Side-chain swaps in a minibinder against a bacterial DUF4286 family protein

A phenylalanine on one of the target's strands is the most distinctive residue of this site, with several side chains of the starting binder gathered around it. The target is a bacterial DUF4286 family protein, and the binder is a helical protein of 94 residues. All structures and effects on binding here are a model's informed guesses, and none has been measured.

Target sequence: MDLYHIWCNLEPGTSDVEFCAAVDAYLGALRAEGRIAGHRITRRKLGLGPRELGEFHVAIEVEDLAQLDRAFLEVSTRGGPIEALHRAVNQHARDLSFALYRDFPDAGRRRGGELF

Starting design: SDEERRDAYLRQFEAYDSELQAALKNGGPKSPAYQAVVDKIKALYRSFAKEFPGTPIEYLVKLFVLQLEIEANGGLTEEQVEAYREVHNAILSL

Structure prediction before any mutation:
Amino acid sequence: MDLYHIWCNLEPGTSDVEFCAAVDAYLGALRAEGRIAGHRITRRKLGLGPRELGEFHVAIEVEDLAQLDRAFLEVSTRGGPIEALHRAVNQHARDLSFALYRDFPDAGRRRGGELF
Amino acid sequence: SDEERRDAYLRQFEAYDSELQAALKNGGPKSPAYQAVVDKIKALYRSFAKEFPGTPIEYLVKLFVLQLEIEANGGLTEEQVEAYREVHNAILSL
């Protein structure tokens, strides 16, 4: 399982609740179509963390790079509701940054899987 | 199919990333085993970028390769800094 992380700030005047509902609708649609495995939306707590990261954090779960690739392609090739949802989210987000993480331990570094 | 070929490339990148991390742990970044895996990753990327250029996933893999080149050189050339910046901005525009 891989985690594609996005941090962002909201455009001034953007409703935080409406933004999160839009992200939830967009990623929920991708999940329903099997394009991602899950998602989670979080917000900075107590102001803690590096200043270069945005206030909102979206974690997108994918099985592997192949699923991530399909998620990217489907957004760019679909008209109608999914593209409209993606555009609505992108218009309200600023200062985006990303990171890609994978599950650890993995098969090569798991305790009990370190034969010899 | 194109999808099967893309999937095969991506699975191979995942396998090489795991092999690279093992080689890093066992011998460090200057070890022959580590350097051999880096060369394999670069070759795979060149083939991948020829067949499937200009997509977000191709940009992510390009960043992976650029990072390996940065670590190998002990720093960045001006050309590499510009390439890194271009790819990073392209991903953020998606």

That phenylalanine is the target's F98, and the binder meets it with L60 and L63 from helix 3 and H88 and I91 from helix 4. Binder P56, I57 and L60 cover a helical stretch of the target bearing L68, D69 and F72. From the binder's helix 1, L10 and E14 lie against target L65, R6 pairs with target D69, and D17 pairs with target R102. Each candidate applies its swaps to the running best, which is initially this design.

Predicted affinity for the target after R6L + L10V + E14R + Q21S is sharply reduced. The model cannot place this variant reliably, so its new contacts are unknown. These helix 1 swaps remove the salt bridge to target D69, shorten the leucine against L65, and replace a glutamate that hydrogen-bonds to the L65 backbone. Any of them could be responsible.

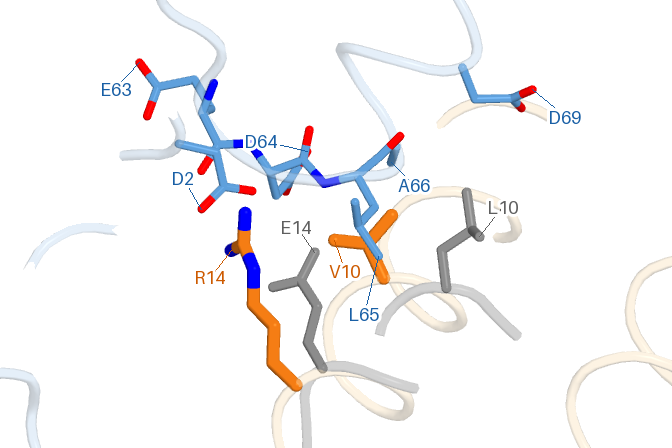
E14R and L10V, laid onto the earlier pose near target D2, D64, L65 and D69, with old side chains gray, new ones orange and target residues blue. Only one of the repeated predictions is pictured each time, with dashes for its possible hydrogen bonds; the discussion ignores those that don't recur across predictions.

What the L60I + I91V + L92F + L94S variant is expected to do to binding, relative to the running best, is reduce it. Its placement is also uncertain. Binder L60 and I91 both touch target F98 in the running best, and side chains that branch close to the backbone may cover that ring less well. The simultaneous changes beside target L96 and H86 keep this a guess.

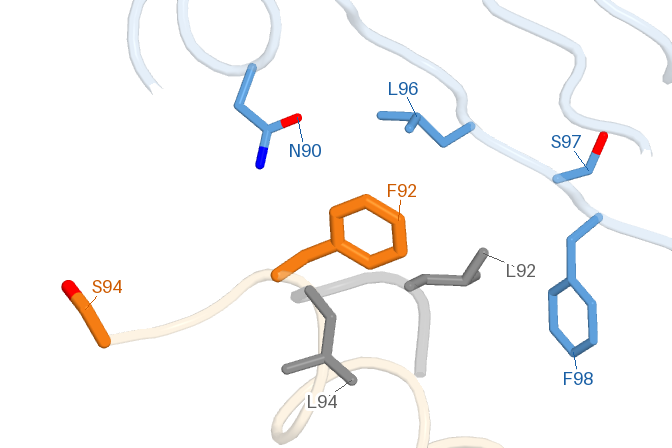
L92F and L94S, laid onto the earlier pose near target N90, L96, S97 and F98.

In the L92N variant, predicted recognition of the target is about equal to that of the running best. Leucine at this helix 4 position rests against target L96. Asparagine keeps that contact and adds a hydrogen bond to the L96 backbone, which plausibly makes up for its smaller nonpolar surface. The swap is not kept.

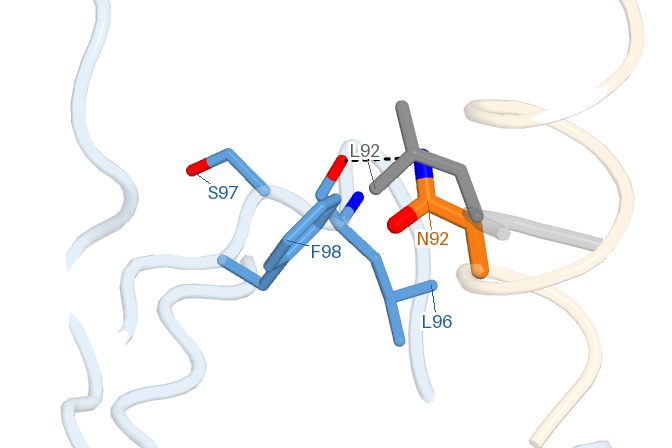
L92N beside target L96, S97 and F98.

After E3W + R6L + I57K + L94H, the binder is expected to show a large loss in affinity relative to the running best. No dependable complex emerges. Binder E3 only grazes target R70, but R6 supplies a salt bridge to D69 and I57 sits against L68 and D69. Losing that bridge or putting a charge beside a leucine could each be costly.

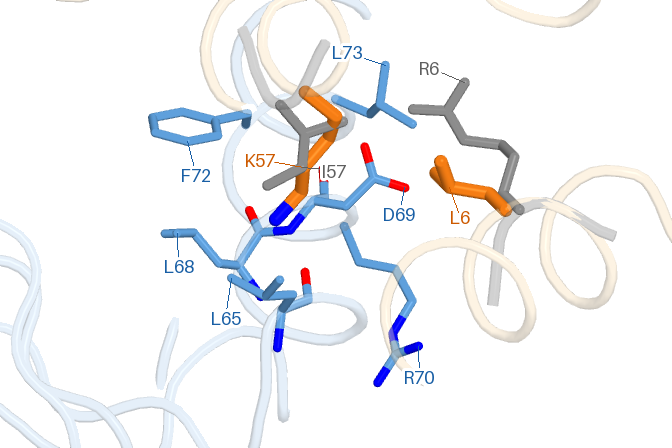
I57K and R6L, laid onto the earlier pose near target L65, L68, D69 and F72.

Our calculations indicate that R6Q + P56M + H88F + L92V strongly disfavors complex formation with the target. The binder's position is unresolved. Glutamine cannot reproduce the charge pairing of binder R6 with target D69, while the other swaps alter the residues facing target F72, F98 and L96, so the cause cannot be narrowed down.

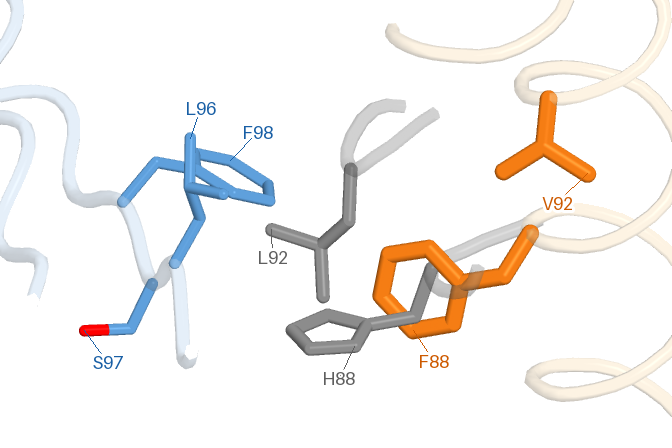
H88F and L92V, laid onto the earlier pose near target L96, S97 and F98.

As a variant of the running best, L63V is predicted to be a much weaker binder of the target. This single swap in helix 3 is enough to leave the model unsure where the binder sits. Leucine here reaches target F98, and valine, a carbon shorter, probably falls short of the ring. Valine also suits a helix less well, which may add to the cost.

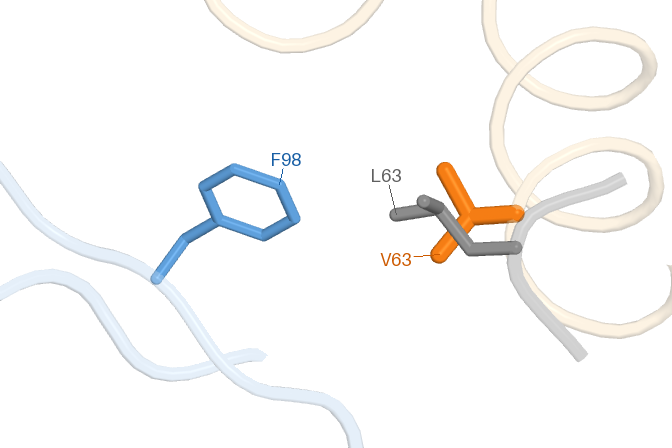
L63V beside target F98.

Modelled affinity for the target after Q21E + P56F is improved. Proline at the start of binder helix 3 touches only target F72, whereas phenylalanine spreads across Y4, L68 and F72, an aromatic and aliphatic patch well suited to a large ring. Binder L60 gives up its own contact with F72. In helix 1, a glutamine that scarcely reaches target R102 becomes a glutamate that forms a salt bridge with it, though near the like-charged target D106. Either swap may contribute, and both enter the new running best.

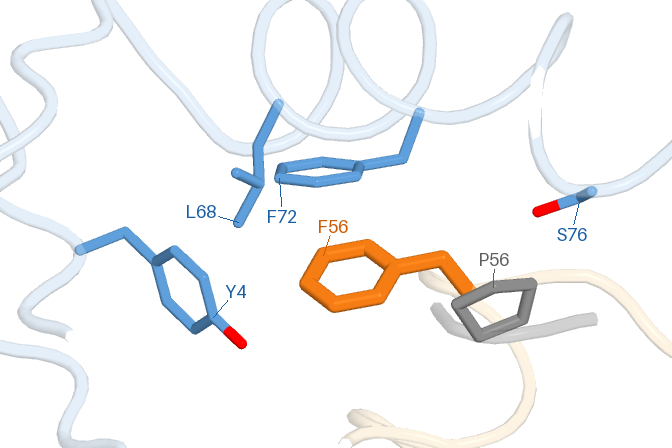
P56F among target Y4, L68, F72 and S76.

What the R6N + E21F + I57T + I91L variant does to predicted binding, relative to the running best, is reduce it greatly. There is no trustworthy arrangement to inspect. The swaps remove the charges that pair with target D69 and R102, put a smaller, polar residue beside target L65, and reshape a contact with target F98. Their separate costs are unknown.

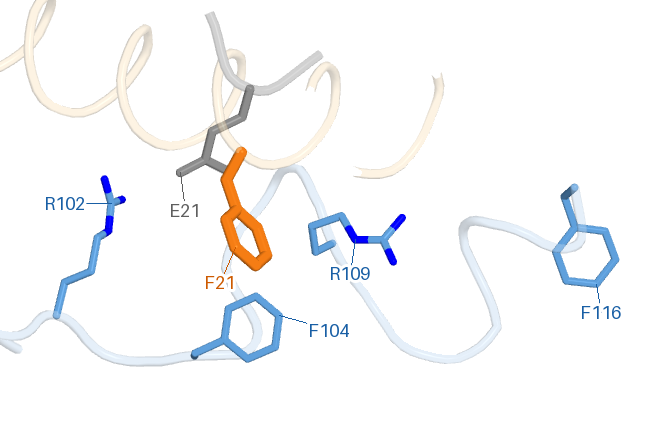
E21F near target R102, F104, R109 and F116.

In the R6L + A22G + F56Q + L94F variant, modelled recognition of the target is far poorer than in the running best. The model settles on no particular complex. The ring covering target Y4, L68 and F72 becomes a polar amide, and the arginine paired with target D69 is gone again. Binder A22 has no consistent contact, but glycine there could loosen helix 1.

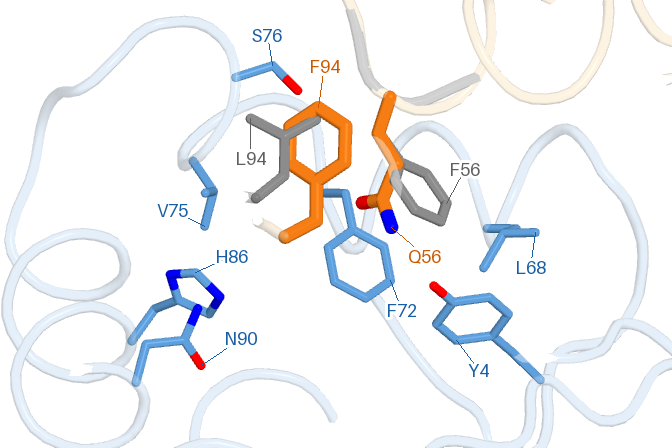
L94F and F56Q, laid onto the earlier pose near target Y4, L68, F72, H86 and N90.

After E21V + L92I, the binder is expected to show rough parity in affinity with the running best. Valine trades the salt bridge to target R102, and the proximity to D106, for contact with target F116. Binder D17 takes over the pairing with R102. Isoleucine keeps target L96 but loses S97 and F98. With D17 available, glutamate at 21 seems dispensable, which hints that F56 supplied much of the earlier gain. Neither swap is kept.

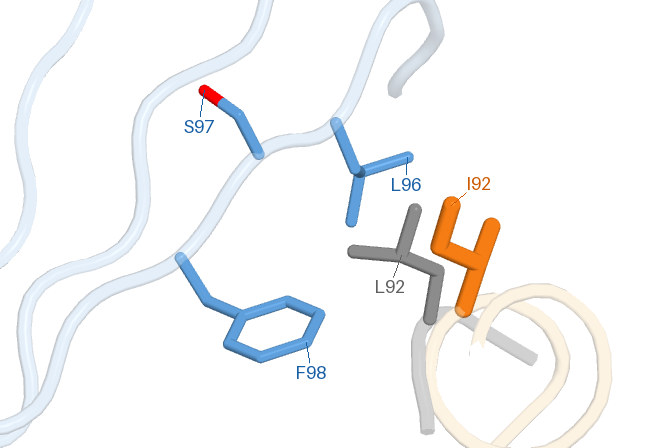
L92I beside target L96, S97 and F98.

Our calculations indicate that L10I disfavors complex formation with the target. Both side chains lie against target L65, A66 and D69. Elsewhere, binder L94 gains target F72 and binder E14 moves away from the like-charged D64, neither an obvious penalty. The contacts do not explain the loss; isoleucine's branching may simply fit this spot in helix 1 less well.

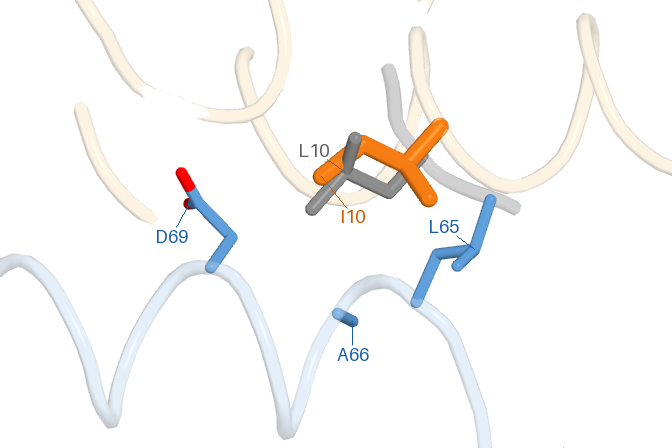
L10I against target L65, A66 and D69.

As a variant of the running best, F56L is expected to be a weaker binder of the target. Leucine still reaches target Y4, L68 and F72, but offers less surface and no ring to set against the aromatics, which is the likely reason. A salt bridge between binder D7 and target R70 also disappears.

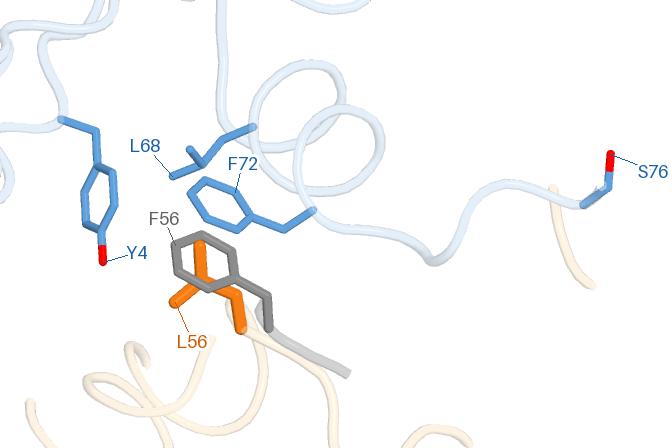
F56L among target Y4, L68, F72 and S76.

Predicted affinity for the target after E3R is improved. Glutamate near the start of helix 1 hardly meets target R70, while arginine lies against it despite their shared charge, and binder T55 gains contact with target L73. Charge pairing with R70 cannot explain this. The longer side chain may help through packing, or through attraction to the target's nearby D69 and E74. E3R joins the running best.

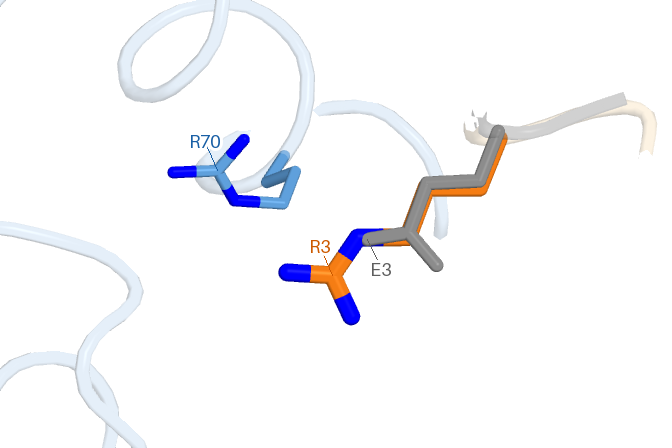
E3R beside target R70.

What the R3E + K25E + F56M + V87A variant is computed to do to binding, relative to the running best, is reduce it sharply. Binder position 3 returns to a marginal contact with target R70, and E25 loses the lysine's packing and backbone hydrogen bond with target F116. Methionine at 56 retains only target F72, letting go of Y4, L68 and a backbone bond to S76. Binder R6 and T55 both leave target L73, while position 87 stays out of steady contact. Earlier single swaps make positions 3 and 56 the leading suspects.

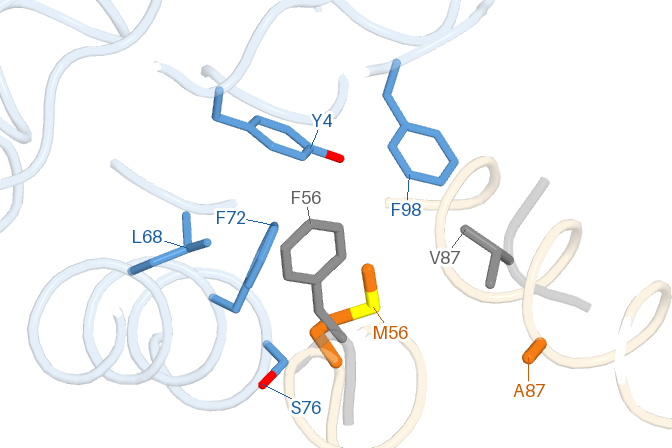
F56M and V87A, with target Y4, L68, F72, S76 and F98.

In the E14P + I57V variant, predicted recognition of the target is poorer than in the running best. Binder E14 sits near the acidic target D2 and D64, yet it touches L65 and hydrogen-bonds to its backbone. Proline makes no lasting contact and is likely to distort helix 1. Valine at 57 keeps target L68 and D69 and adds L65, and binder D17 pairs with target R102, so the proline is the more probable cause.

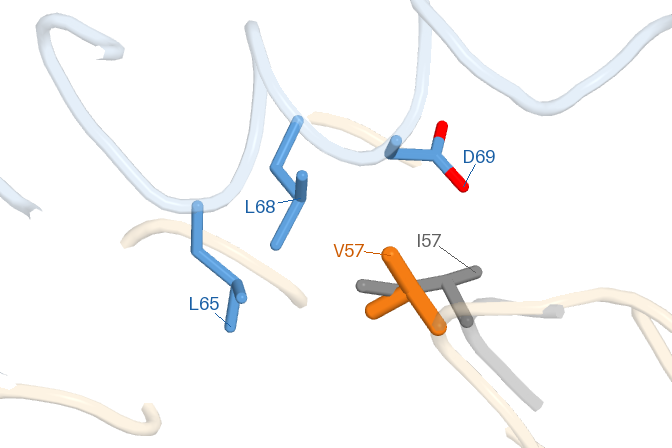
I57V against target L65, L68 and D69.

After K25E + L94S, the binder should, by prediction, show about the same affinity as the running best. Glutamate turns a like-charge approach to target R109 into a salt bridge but gives up the contacts with target F116. Serine at the binder's C-terminus keeps the backbone hydrogen bond to target H86, adds another to N90, and touches F72. Binder R3 also pairs with target E74. Gains and losses may cancel, and neither swap is kept.

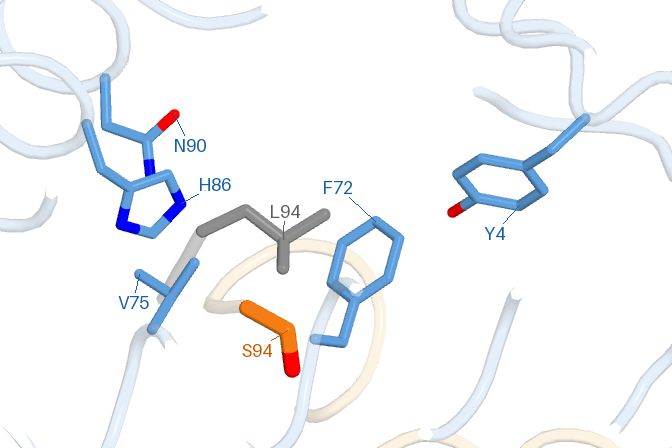
L94S near target Y4, F72, V75, H86 and N90.

Our calculations indicate that D7N + I57Y strongly disfavors complex formation with the target. The model finds no convincing fit. Neutralizing binder D7 should, if anything, ease its repulsion from target D69. That points tentatively to the tyrosine, which may be too bulky for the space isoleucine occupies against target L68 and D69.

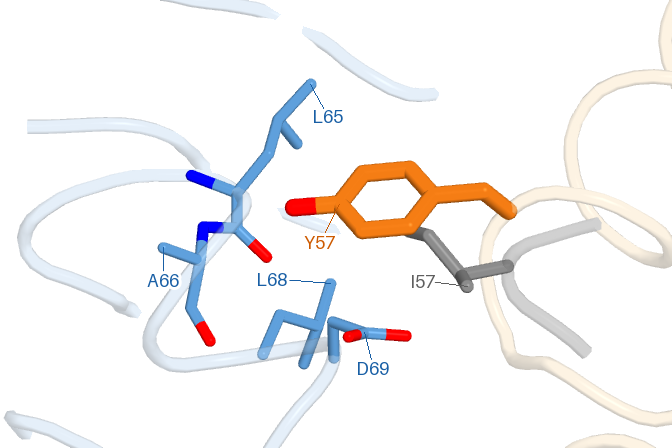
I57Y near target L65, A66, L68 and D69.

As a variant of the running best, L10M + L94Y is modelled as a weaker binder of the target. Methionine keeps the leucine's partners, target L65, A66 and D69. Tyrosine adds contact with target V75 and S76 and a backbone bond to N90, and binder K25 comes to rest against target R109. These contacts do not account for the loss, though L10I has already shown position 10 to be sensitive.

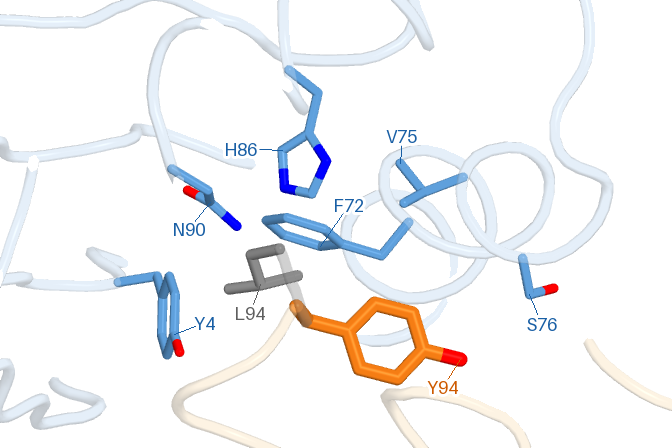
L94Y near target F72, V75, S76, H86 and N90.

Computed affinity for the target after I57M + A72L + H88N + L94M is improved. Methionine at 57 keeps target L68 and D69 and extends to L65, perhaps because an unbranched chain can follow that surface. Binder position 72 has no steady target contact before or after, and position 88 remains at the fringe, now near target F98 instead of L96. M94 preserves the backbone bond to target H86, and binder K25 gains contact with target R109. I57M is a plausible contributor but is not isolated, and all four swaps are carried forward.

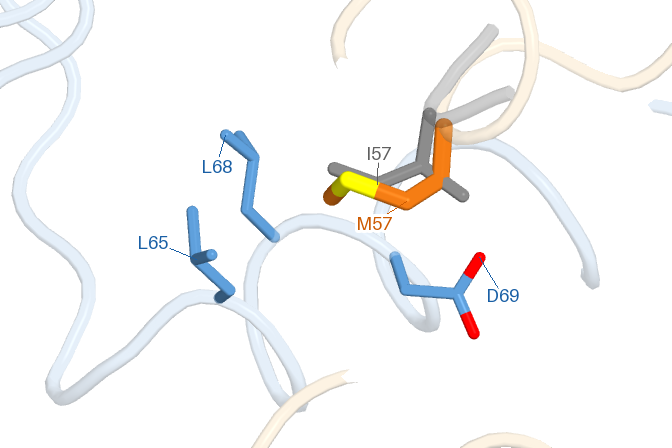
I57M against target L65, L68 and D69.

This variant is the overall best, with a confidently modelled interface and predicted binding far better than the starting design's. It carries E3R + Q21E + P56F + I57M + A72L + H88N + L94M.

Final design: SDRERRDAYLRQFEAYDSELEAALKNGGPKSPAYQAVVDKIKALYRSFAKEFPGTFMEYLVKLFVLQLEIELNGGLTEEQVEAYREVNNAILSM

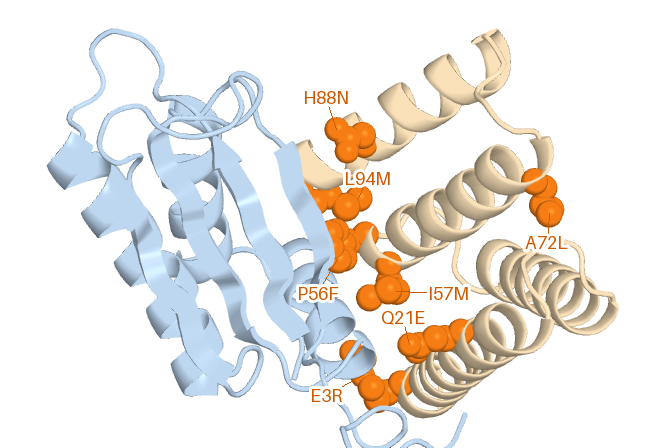
The whole final complex, with the target pale blue, the binder pale orange and the side chains that differ from the start as orange spheres.

The predictions favor a binder that covers the target's nonpolar patches with closely fitted side chains. Single swaps support leucine at binder position 63 against target F98, phenylalanine at 56 against Y4, L68 and F72, and leucine at 10 against L65, A66 and D69. Even conservative replacements there lower predicted affinity. On evidence from combined swaps only, L60 and I91 are worth keeping around target F98, and position 57 suits methionine or isoleucine, with lysine, threonine and tyrosine appearing only in much poorer candidates.

Around target D69, the predictions favor arginines at binder positions 3 and 6. In the final model both pair with D69, and R3 also pairs with E74. Every candidate lacking R6 fares far worse, although it is never swapped alone. Binder E14 is worth keeping for its bond to the target L65 backbone, and an acid at 17 or 21 can serve target R102. Positions 21, 25, 92 and 94 look more forgiving, though aromatics at 94 occur only in poorer candidates. The changes to avoid, by these predictions, are smaller side chains at 56 and 63, isoleucine at 10, and probably proline within helix 1.